Antibody mutations against a Chitinolyticbacter BspC domain-containing protein

The target is a BspC domain-containing protein from Chitinolyticbacter, possibly a single domain of it, with this sequence: MNRLLLPLLLAAPLLASAAEAPQAVSADVIRCYERLLERVPKRTPYSSILASESQLAAGQVERQRSAFSSRISQPVDARVIIRGTGWRERTEVPLWLKCGLNNGQIVTWEVEKRVSQNPS

Its site is mainly helical, with contributions from loops and strands. The binder is an antibody Fv whose heavy chain (HC) and light chain (LC) start as: VH: QVQLQESGPGLVAPSQSLSITCTVSGFSLKNTIMNWVRQPPGKGLEWLGMILANGLAFYNSALKSRLSISKDNSKSQVFLKMNSLHTDDTARYYCARSIDGSLSYWGQGTTLTVSS VL: DIVLTQSPASLSASVGETVTITCRASGNIRNYLAWYQQKQGKSPQLLVYSGSSLKDGVPSRFSGSGSGTQYSLKINSLQPEDFGSYYCQHSYYAPITFGGGTKLEIK

Predicted complex (target, then binder):
């Protein structure tokens, strides 16, 4: 992660980004994120979660029937996966923000520490 | 009961800035997605933008450079700002609460006239 | 951005007729489509969400149908209170957009 590059990009990309198309964000990603914003502080040790606009735009919707995760065997017909962070005990923790859908409805969800490139 | 009420300046000169406030009641603003929509006289609906529960905002692609949406959860208020006003910005401005992407609750709207 | 094209732009009909308004999306919106009614001088009101689900309190003479890129709003047995403007709206991606509207007038 190259945190030092973000400040340098503000000067140059402002001129270049005037030609770029706006990022689109899937409705299923937005709905998952909104559900987790509400649920995570109530049901987990994380006091808050965060995903940037670019992390939401990069959110994945996997449309195939499967068990939701290695920890939750609930069958789902789609899985939403978002890279984000959570706040716990004054520490920012990288998280997978995950929702399982059946027929367009969220039926399960999970937050998971990001310790690998892929969620379980 | 859910209520939304817009308030704004009514009349503004060209090149000035618009600030409109939506005051809500009957639901928690911190857990909802709020939208701004406008309608020029005799014309259709134009979505301006929305603000997510955590304050992240999305905007109409054509107007993005002139728009800012923010909110204050403690005051139950959502704010629309628009810079560099033109006479074409004359319209009725609505706030609306969305549920699953559909605009389920609307305010009565407030009229903005941009004229010298 | 996804563009919604409504047709017709205006429509004249008599009480008791059946009318159909269409909304075509420039890309697949997977039933993330809503229909709104706006009576003269009033705020828009949600009629149909998710392509075909009626909002509570909406008369059963209204129906939404379609999938993919093609959607329709049908009004059976048109009543005097149904005159006004109708808009479709997608929410498949942010930013969202409205269709251009259909004005329904009494013949």
């Amino acid at each position: 992660m190259n945190r030092l590059l973000l400040p340098l990009l503000l000067a140059a990309p402002l001129l270049a980004s005037a030609a770029e198309a706006p990022q689109a964000v899937s409705a299923d990603v937005i709905r998952c994120y909104e559900r987790l914003l509400e649920r995570v502080p109530k049901r987990t040790p994380y006091s808050s979660i965060l995903a940037s606009e670019s992390q939401l735009a990069a959110g994945q919707v996997e449309r195939q029937r499967s068990a939701f995760s290695s920890r939750i065997s609930q069958p789902v017909d789609a899985r939403v996966i978002i890279r984000g962070t959570g706040w716990r005990e004054r520490t920012e923790v990288p998280l997978w923000l995950k929702c399982g859908l059946n027929n367009g409805q969220i039926v399960t969800w999970e937050v998971e520490k990001r310790v690998s490139q892929n969620p379980s | 009961q859910v209520q939304l009420q817009e308030s704004g300046p009514g009349l503004v000169a060209p090149s000035q800035s618009l600030s409109i406030t939506c005051t809500v009641s009957g639901f928690s603003l911190k857990n909802t997605i709020m939208n701004w929509v406008r309608q020029p006289p005799g014309k259709g609906l134009e979505w301006l933008g929305m603000i997510l529960a955590n304050g992240l905002a999305f905007y109409n692609s054509a107007l993005k450079s002139r728009l800012s949406i923010s909110k204050d959860n403690s005051k139950s208020q959502v704010f629309l700002k628009m810079n560099s006003l033109h006479t074409d910005d004359t319209a009725r401005y609505y706030c609306a609460r969305s549920i699953d992407g559909s605009l389920s609750y609307w305010g009565q709207g407030t009229t903005l006239t941009v004229s010298s | 951005d996804i563009v919604l094209t409504q047709s017709p732009a205006s429509l004249s009909a008599s009480v008791g007729e059946t009318v159909t308004i269409t909304c075509r999306a420039s890309g697949n919106i997977r039933n993330y489509l809503a229909w709104y009614q706006q009576k003269q001088g009033k705020s828009p009101q949600l009629l149909v969400y998710s392509g075909s689900s009626l909002k509570d309190g909406v008369p059963s003479r209204f129906s939404g149908s379609g999938s993919g890129t093609q959607y329709s709003l049908k009004i059976n047995s048109l009543q005097p209170e149904d005159f006004g403007s109708y808009y479709c709206q997608h929410s498949y991606y942010a930013p969202i957009t409205f269709g251009g509207g259909t004005k329904l007038e009494i013949k």

Numbering is sequential along each chain. On the target, a loop from Ala24 to Ser26 leads into a helical stretch carrying Ala27, Asp28, Ile30, Arg31, Tyr33, Glu34 and Leu37. The site also includes Leu50 through Glu53, Leu56 and Arg63. All structures and outcomes here are predictions from a model, and none has been checked by experiment.

Each candidate is compared with the reference, meaning the best design up to that point.

Leucine in place of LC Ala94 gives a predicted gain over the starting design and becomes the reference. The backbone hydrogen bond to target Val25 remains, and the larger side chain now rests against target Val25 and Ile30, a nonpolar patch that plausibly favors more hydrocarbon than alanine offers. Elsewhere, HC Met50 meets target Ile30, HC Leu52 meets target Tyr33, and HC Lys64 forms a salt bridge with target Glu53, so the benefit may not be purely local.

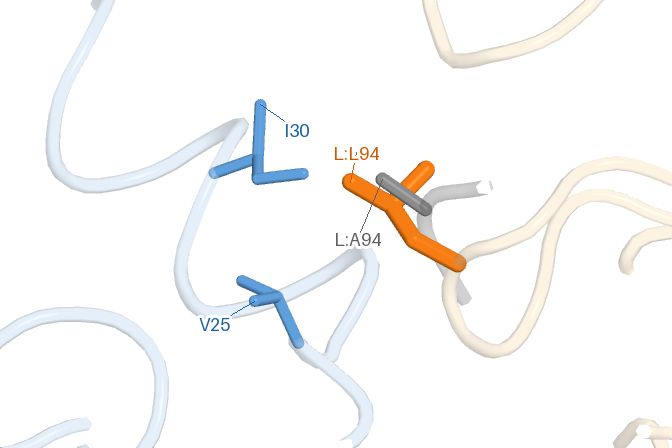
Leucine (orange) in place of LC Ala94 (gray), with target Val25 and Ile30 in blue. Each close-up shows one of several predicted models, with close polar atoms joined by dashes; a bond that most other predictions lack is treated as absent in the text.

Threonine in place of HC Phe58 brings a large predicted loss. The phenyl ring lies against target Val25, Glu53 and Leu56, whereas the threonine candidate cannot be placed reliably on the target. A short, polar, beta-branched side chain may be unable to span this gap, although the uncertain structure cannot confirm that.

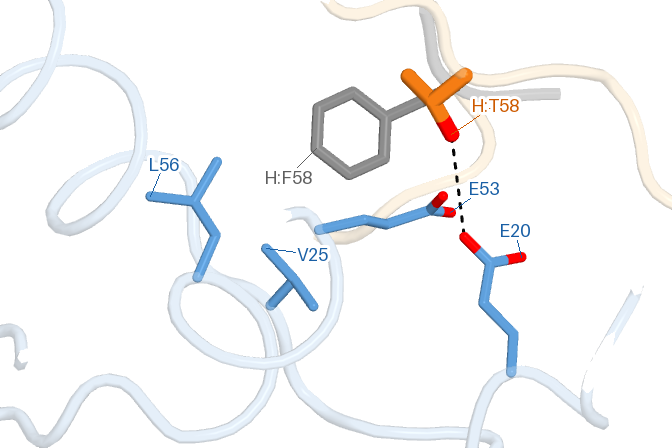
Threonine in place of HC Phe58, with target Glu20, Val25, Glu53 and Leu56.

With leucine in place of HC Gly101, the result is a predicted gain, and the mutation joins LC Leu94 in the reference. Glycine has no consistent contact with the target, while leucine reaches target Ala27 and Ile30. Covering these nonpolar helix residues probably outweighs the loss of a hydrogen bond between LC Tyr32 and target Arg31.

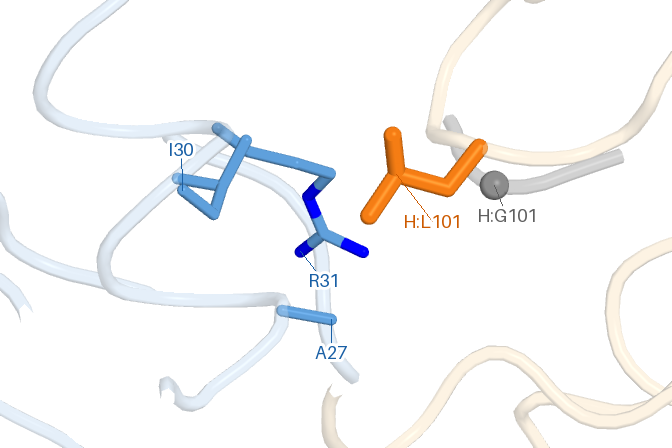
Leucine in place of HC Gly101, with target Ala27, Ile30 and Arg31.

Tyrosine in place of HC Asn54 is a predicted loss and is not kept. Asparagine hydrogen bonds to target Tyr33 and sits against target Leu37. Tyrosine retains the Leu37 contact and reaches target Glu38 but gives up the hydrogen bond, which suggests that a small, well-placed polar group is worth more here than added surface.

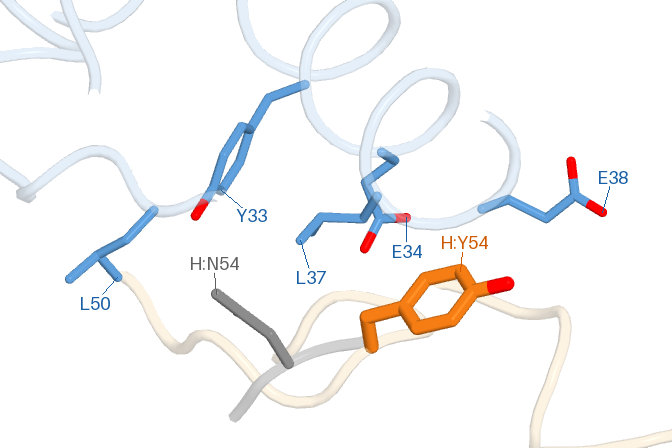
Tyrosine in place of HC Asn54, with target Tyr33, Glu34, Leu37, Glu38 and Leu50.

Putting lysine in place of HC Leu101 leads to a predicted loss, so leucine stays. Its contacts with target Ala27 and Ile30 disappear, and lysine lies alongside target Arg31 instead. The likely cost comes from uncovering the nonpolar patch while bringing positive charges together.

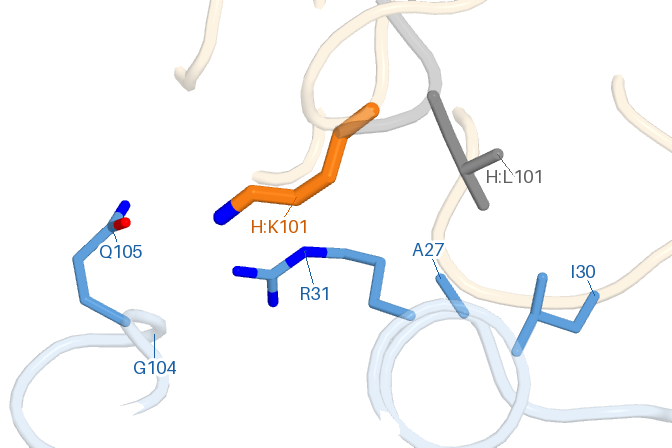
Lysine in place of HC Leu101, with target Ala27, Ile30, Arg31, Gly104 and Gln105.

Valine in place of LC Leu94 leaves the prediction essentially unchanged, and the reference keeps leucine. The backbone hydrogen bond to target Val25 survives, but the packing against target Val25 and Ile30 drops away, as does the contact between HC Phe58 and target Leu56. Leucine's particular contacts therefore seem dispensable, and the contacts alone do not explain why valine does as well.

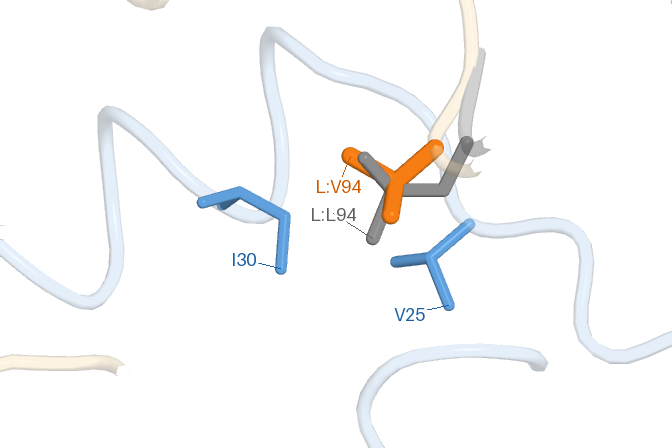
Valine in place of LC Leu94, with target Val25 and Ile30.

For aspartate in place of LC Tyr92, the model predicts a large loss. The backbone still pairs with target Ala27, but tyrosine's hydrogen bond to target Arg63 is gone, and HC Leu52 loses contact with target Glu34. A new salt bridge between LC Arg30 and target Asp28 does not make up the difference. Although an acid might seem a natural partner for Arg63, aspartate forms no bridge to it.

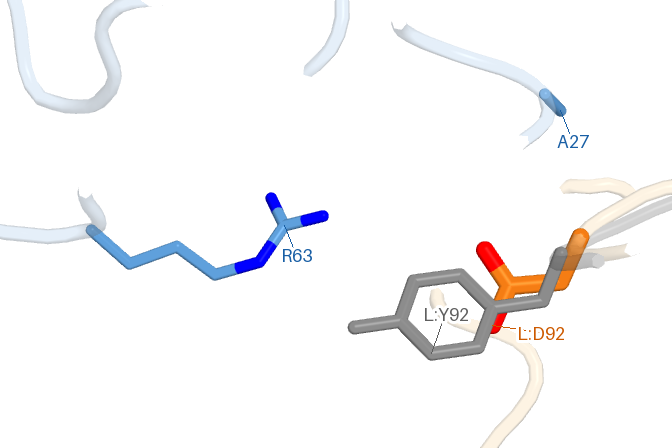
Aspartate in place of LC Tyr92, with target Ala27 and Arg63.

The candidate with glutamate in place of HC Asp100 comes out about level with the reference and is not carried forward. Both acids lie against target Arg31. The longer glutamate adds a salt bridge to it, and LC Tyr32 regains its hydrogen bond to the same arginine. Such polar interactions may only just repay the cost of displacing water and ordering flexible side chains.

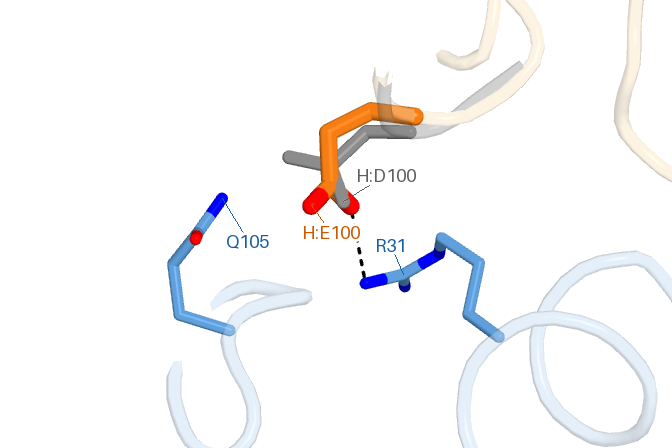
Glutamate in place of HC Asp100, with target Arg31 and Gln105.

Valine in place of HC Phe58 produces a large predicted loss. In the current reference the ring touches target Val25, Ile30, Glu53 and Leu56, while valine only grazes Glu53. Valine is nonpolar but shaped like threonine, so short reach or beta-branching is a likelier shared problem than polarity.

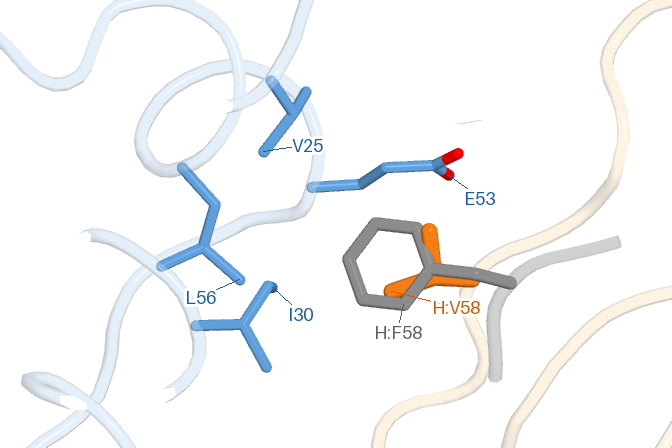
Valine in place of HC Phe58, with target Val25, Ile30, Glu53 and Leu56.

Histidine in place of HC Leu52 results in a large predicted loss. Leucine fits against target Ile30, Tyr33 and Glu34; histidine stays against Tyr33 and Glu34 but hydrogen bonds to the Ile30 backbone. HC Asn54 gains packing with target Tyr33, yet the HC Ala53 backbone loses its hydrogen bond to target Glu34, and HC Phe58 parts from target Glu53 and Leu56. The rigid, polar ring appears to unsettle its neighbors.

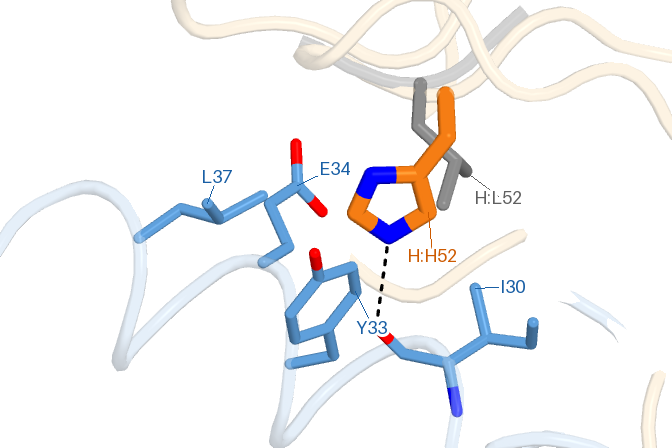
Histidine in place of HC Leu52, with target Ile30, Tyr33, Glu34 and Leu37.

With methionine in place of LC Arg30, there is no appreciable predicted change, and arginine is retained. Methionine preserves the contact with target Arg63 while removing the nearby positive charge. That apparent repulsion may cost little, or its relief may be offset by something the contacts do not show.

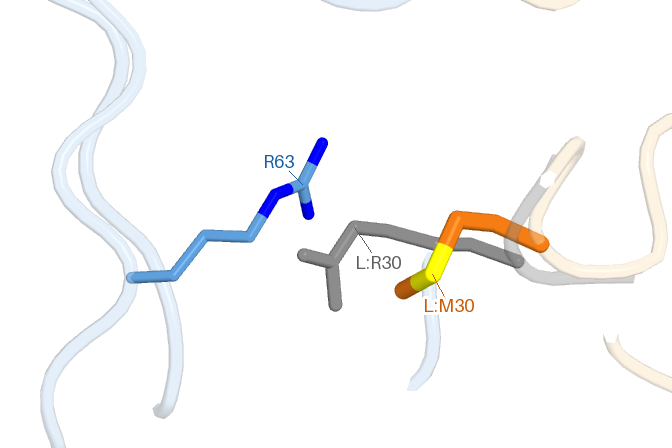
Methionine in place of LC Arg30, with target Arg63.

Lysine in place of HC Leu56 causes a large predicted loss. Leucine only brushes the target's Ala51, Glu53 and Leu56, whereas lysine lies against Glu53 and forms a salt bridge with it. These contacts do not account for the outcome. One possibility is that another charge is costly to accommodate where HC Lys64 already pairs with target Glu53.

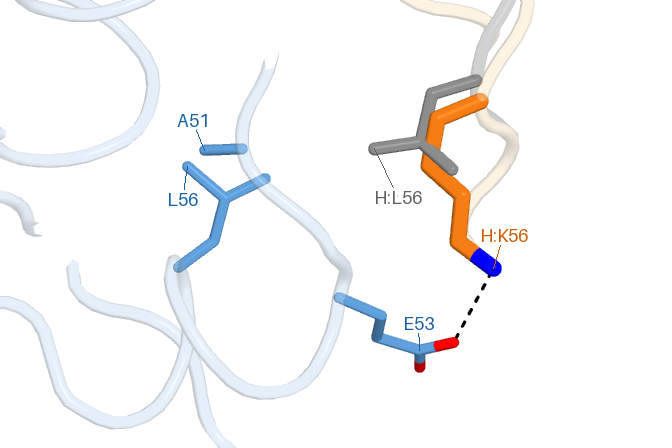
Lysine in place of HC Leu56, with target Ala51, Glu53 and Leu56.

Glutamate in place of LC Tyr92 registers as a large predicted loss. As with aspartate, the backbone bond to target Ala27 holds, the hydrogen bond to target Arg63 is lost, and HC Leu52 leaves target Glu34. LC Arg30 again bridges to target Asp28, and LC Tyr32 now touches target Arg31. Lengthening the acid is no remedy, suggesting that the position depends on tyrosine's ring and hydroxyl or tolerates negative charge poorly.

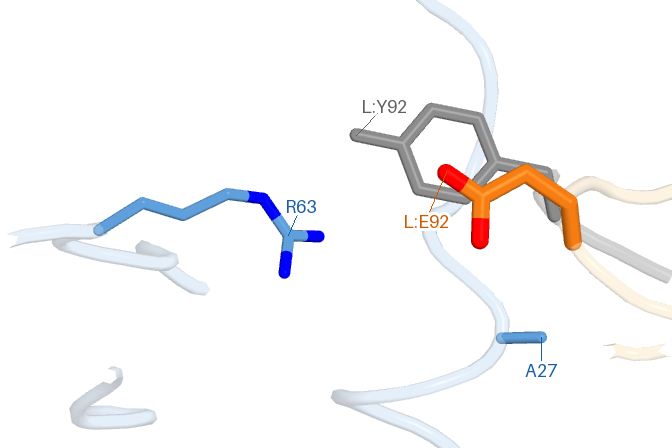
Glutamate in place of LC Tyr92, with target Ala27 and Arg63.

For phenylalanine in place of HC Leu52, the prediction is a loss. The ring keeps leucine's contacts with target Ile30 and Tyr33 but not Glu34, and the HC Ala53 backbone bond to Glu34 breaks, although LC Tyr32 gains a hydrogen bond to target Arg31. Histidine breaks the same backbone bond, so ring shape probably fits poorly here regardless of polarity.

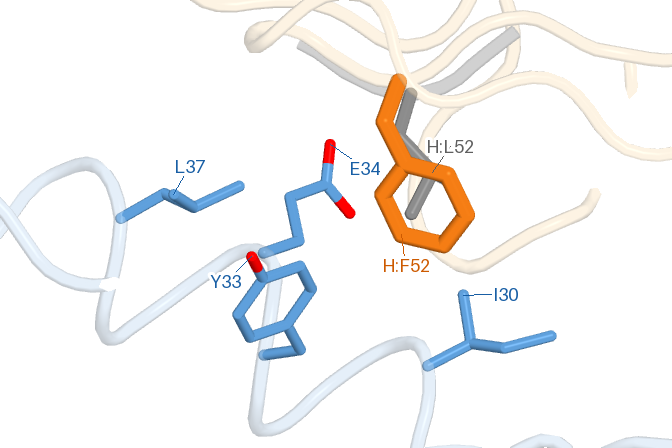
Phenylalanine in place of HC Leu52, with target Ile30, Tyr33, Glu34 and Leu37.

Glutamine in place of HC Asp100 makes little predicted difference, so the reference stands. The amide remains against target Arg31 and adds a hydrogen bond to target Gln105, while HC Phe58 loses touch with target Leu56. Since aspartate, glutamate and glutamine fare alike, negative charge seems optional here.

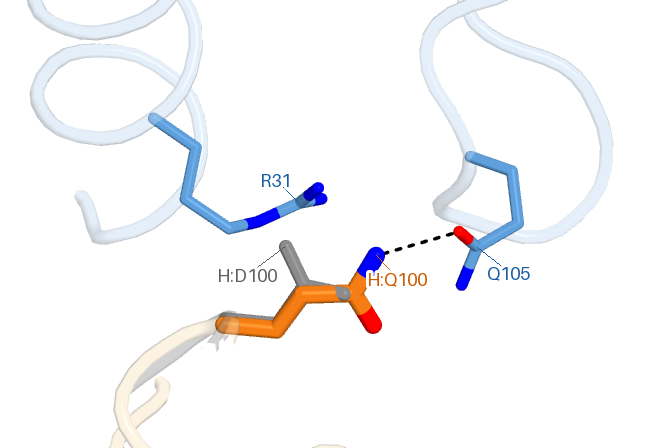
Glutamine in place of HC Asp100, with target Arg31 and Gln105.

Leucine in place of HC Phe58 yields a predicted gain and becomes the reference. Of the ring's contacts with target Val25, Ile30, Glu53 and Leu56, only Glu53 remains. LC Tyr32 recovers its hydrogen bond to target Arg31, and HC Leu52 loses contact with target Glu34. The sparser packing does not readily explain a gain. Leucine, like phenylalanine, branches farther from the backbone than valine or threonine, which may let it reach Glu53 properly.

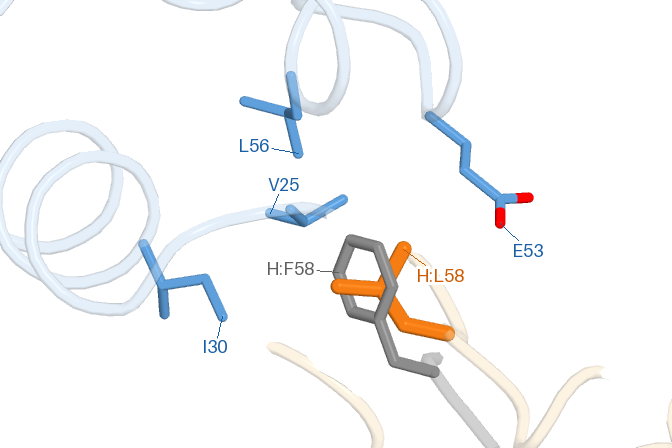
Leucine in place of HC Phe58, with target Val25, Ile30, Glu53 and Leu56.

The best design overall carries leucine in place of each of LC Ala94, HC Gly101 and HC Phe58. It shows a large predicted gain over the start, with a confidently modelled interface, and its sequence is: VH: QVQLQESGPGLVAPSQSLSITCTVSGFSLKNTIMNWVRQPPGKGLEWLGMILANGLALYNSALKSRLSISKDNSKSQVFLKMNSLHTDDTARYYCARSIDLSLSYWGQGTTLTVSS VL: DIVLTQSPASLSASVGETVTITCRASGNIRNYLAWYQQKQGKSPQLLVYSGSSLKDGVPSRFSGSGSGTQYSLKINSLQPEDFGSYYCQHSYYLPITFGGGTKLEIK

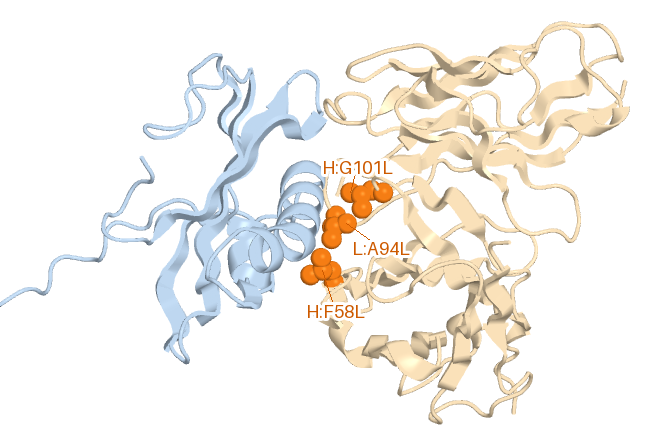
The final complex, with the target in pale blue, the binder in pale orange and the side chains of LC Leu94, HC Leu58 and HC Leu101 as orange spheres.

Against this target, the predictions favor aliphatic side chains around the patch formed by its Val25, Ala27 and Ile30: leucine at HC 101, and leucine or valine at LC 94. They prefer leucine at HC 52, against target Tyr33, and at HC 58, against target Glu53, where phenylalanine is the next best of those tried.

The favored polar partners are asparagine at HC 54 for target Tyr33 and tyrosine at LC 92 for target Arg63. The modelled interface also holds backbone hydrogen bonds from LC 92, LC 94 and HC 53 to target Ala27, Val25 and Glu34 respectively, while LC Tyr32, which is never varied, bonds to target Asp28 and Arg31. There is some freedom at HC 100, which accepts either acid or glutamine, and at LC 30, which accepts methionine.

The predictions argue against short beta-branched residues at HC 58, rings at HC 52, tyrosine at HC 54, acids at LC 92 and lysine at HC 56 or HC 101. Despite the site's charged residues, they favor well-fitted nonpolar side chains and preserved hydrogen bonds over the introduction of a complementary charge.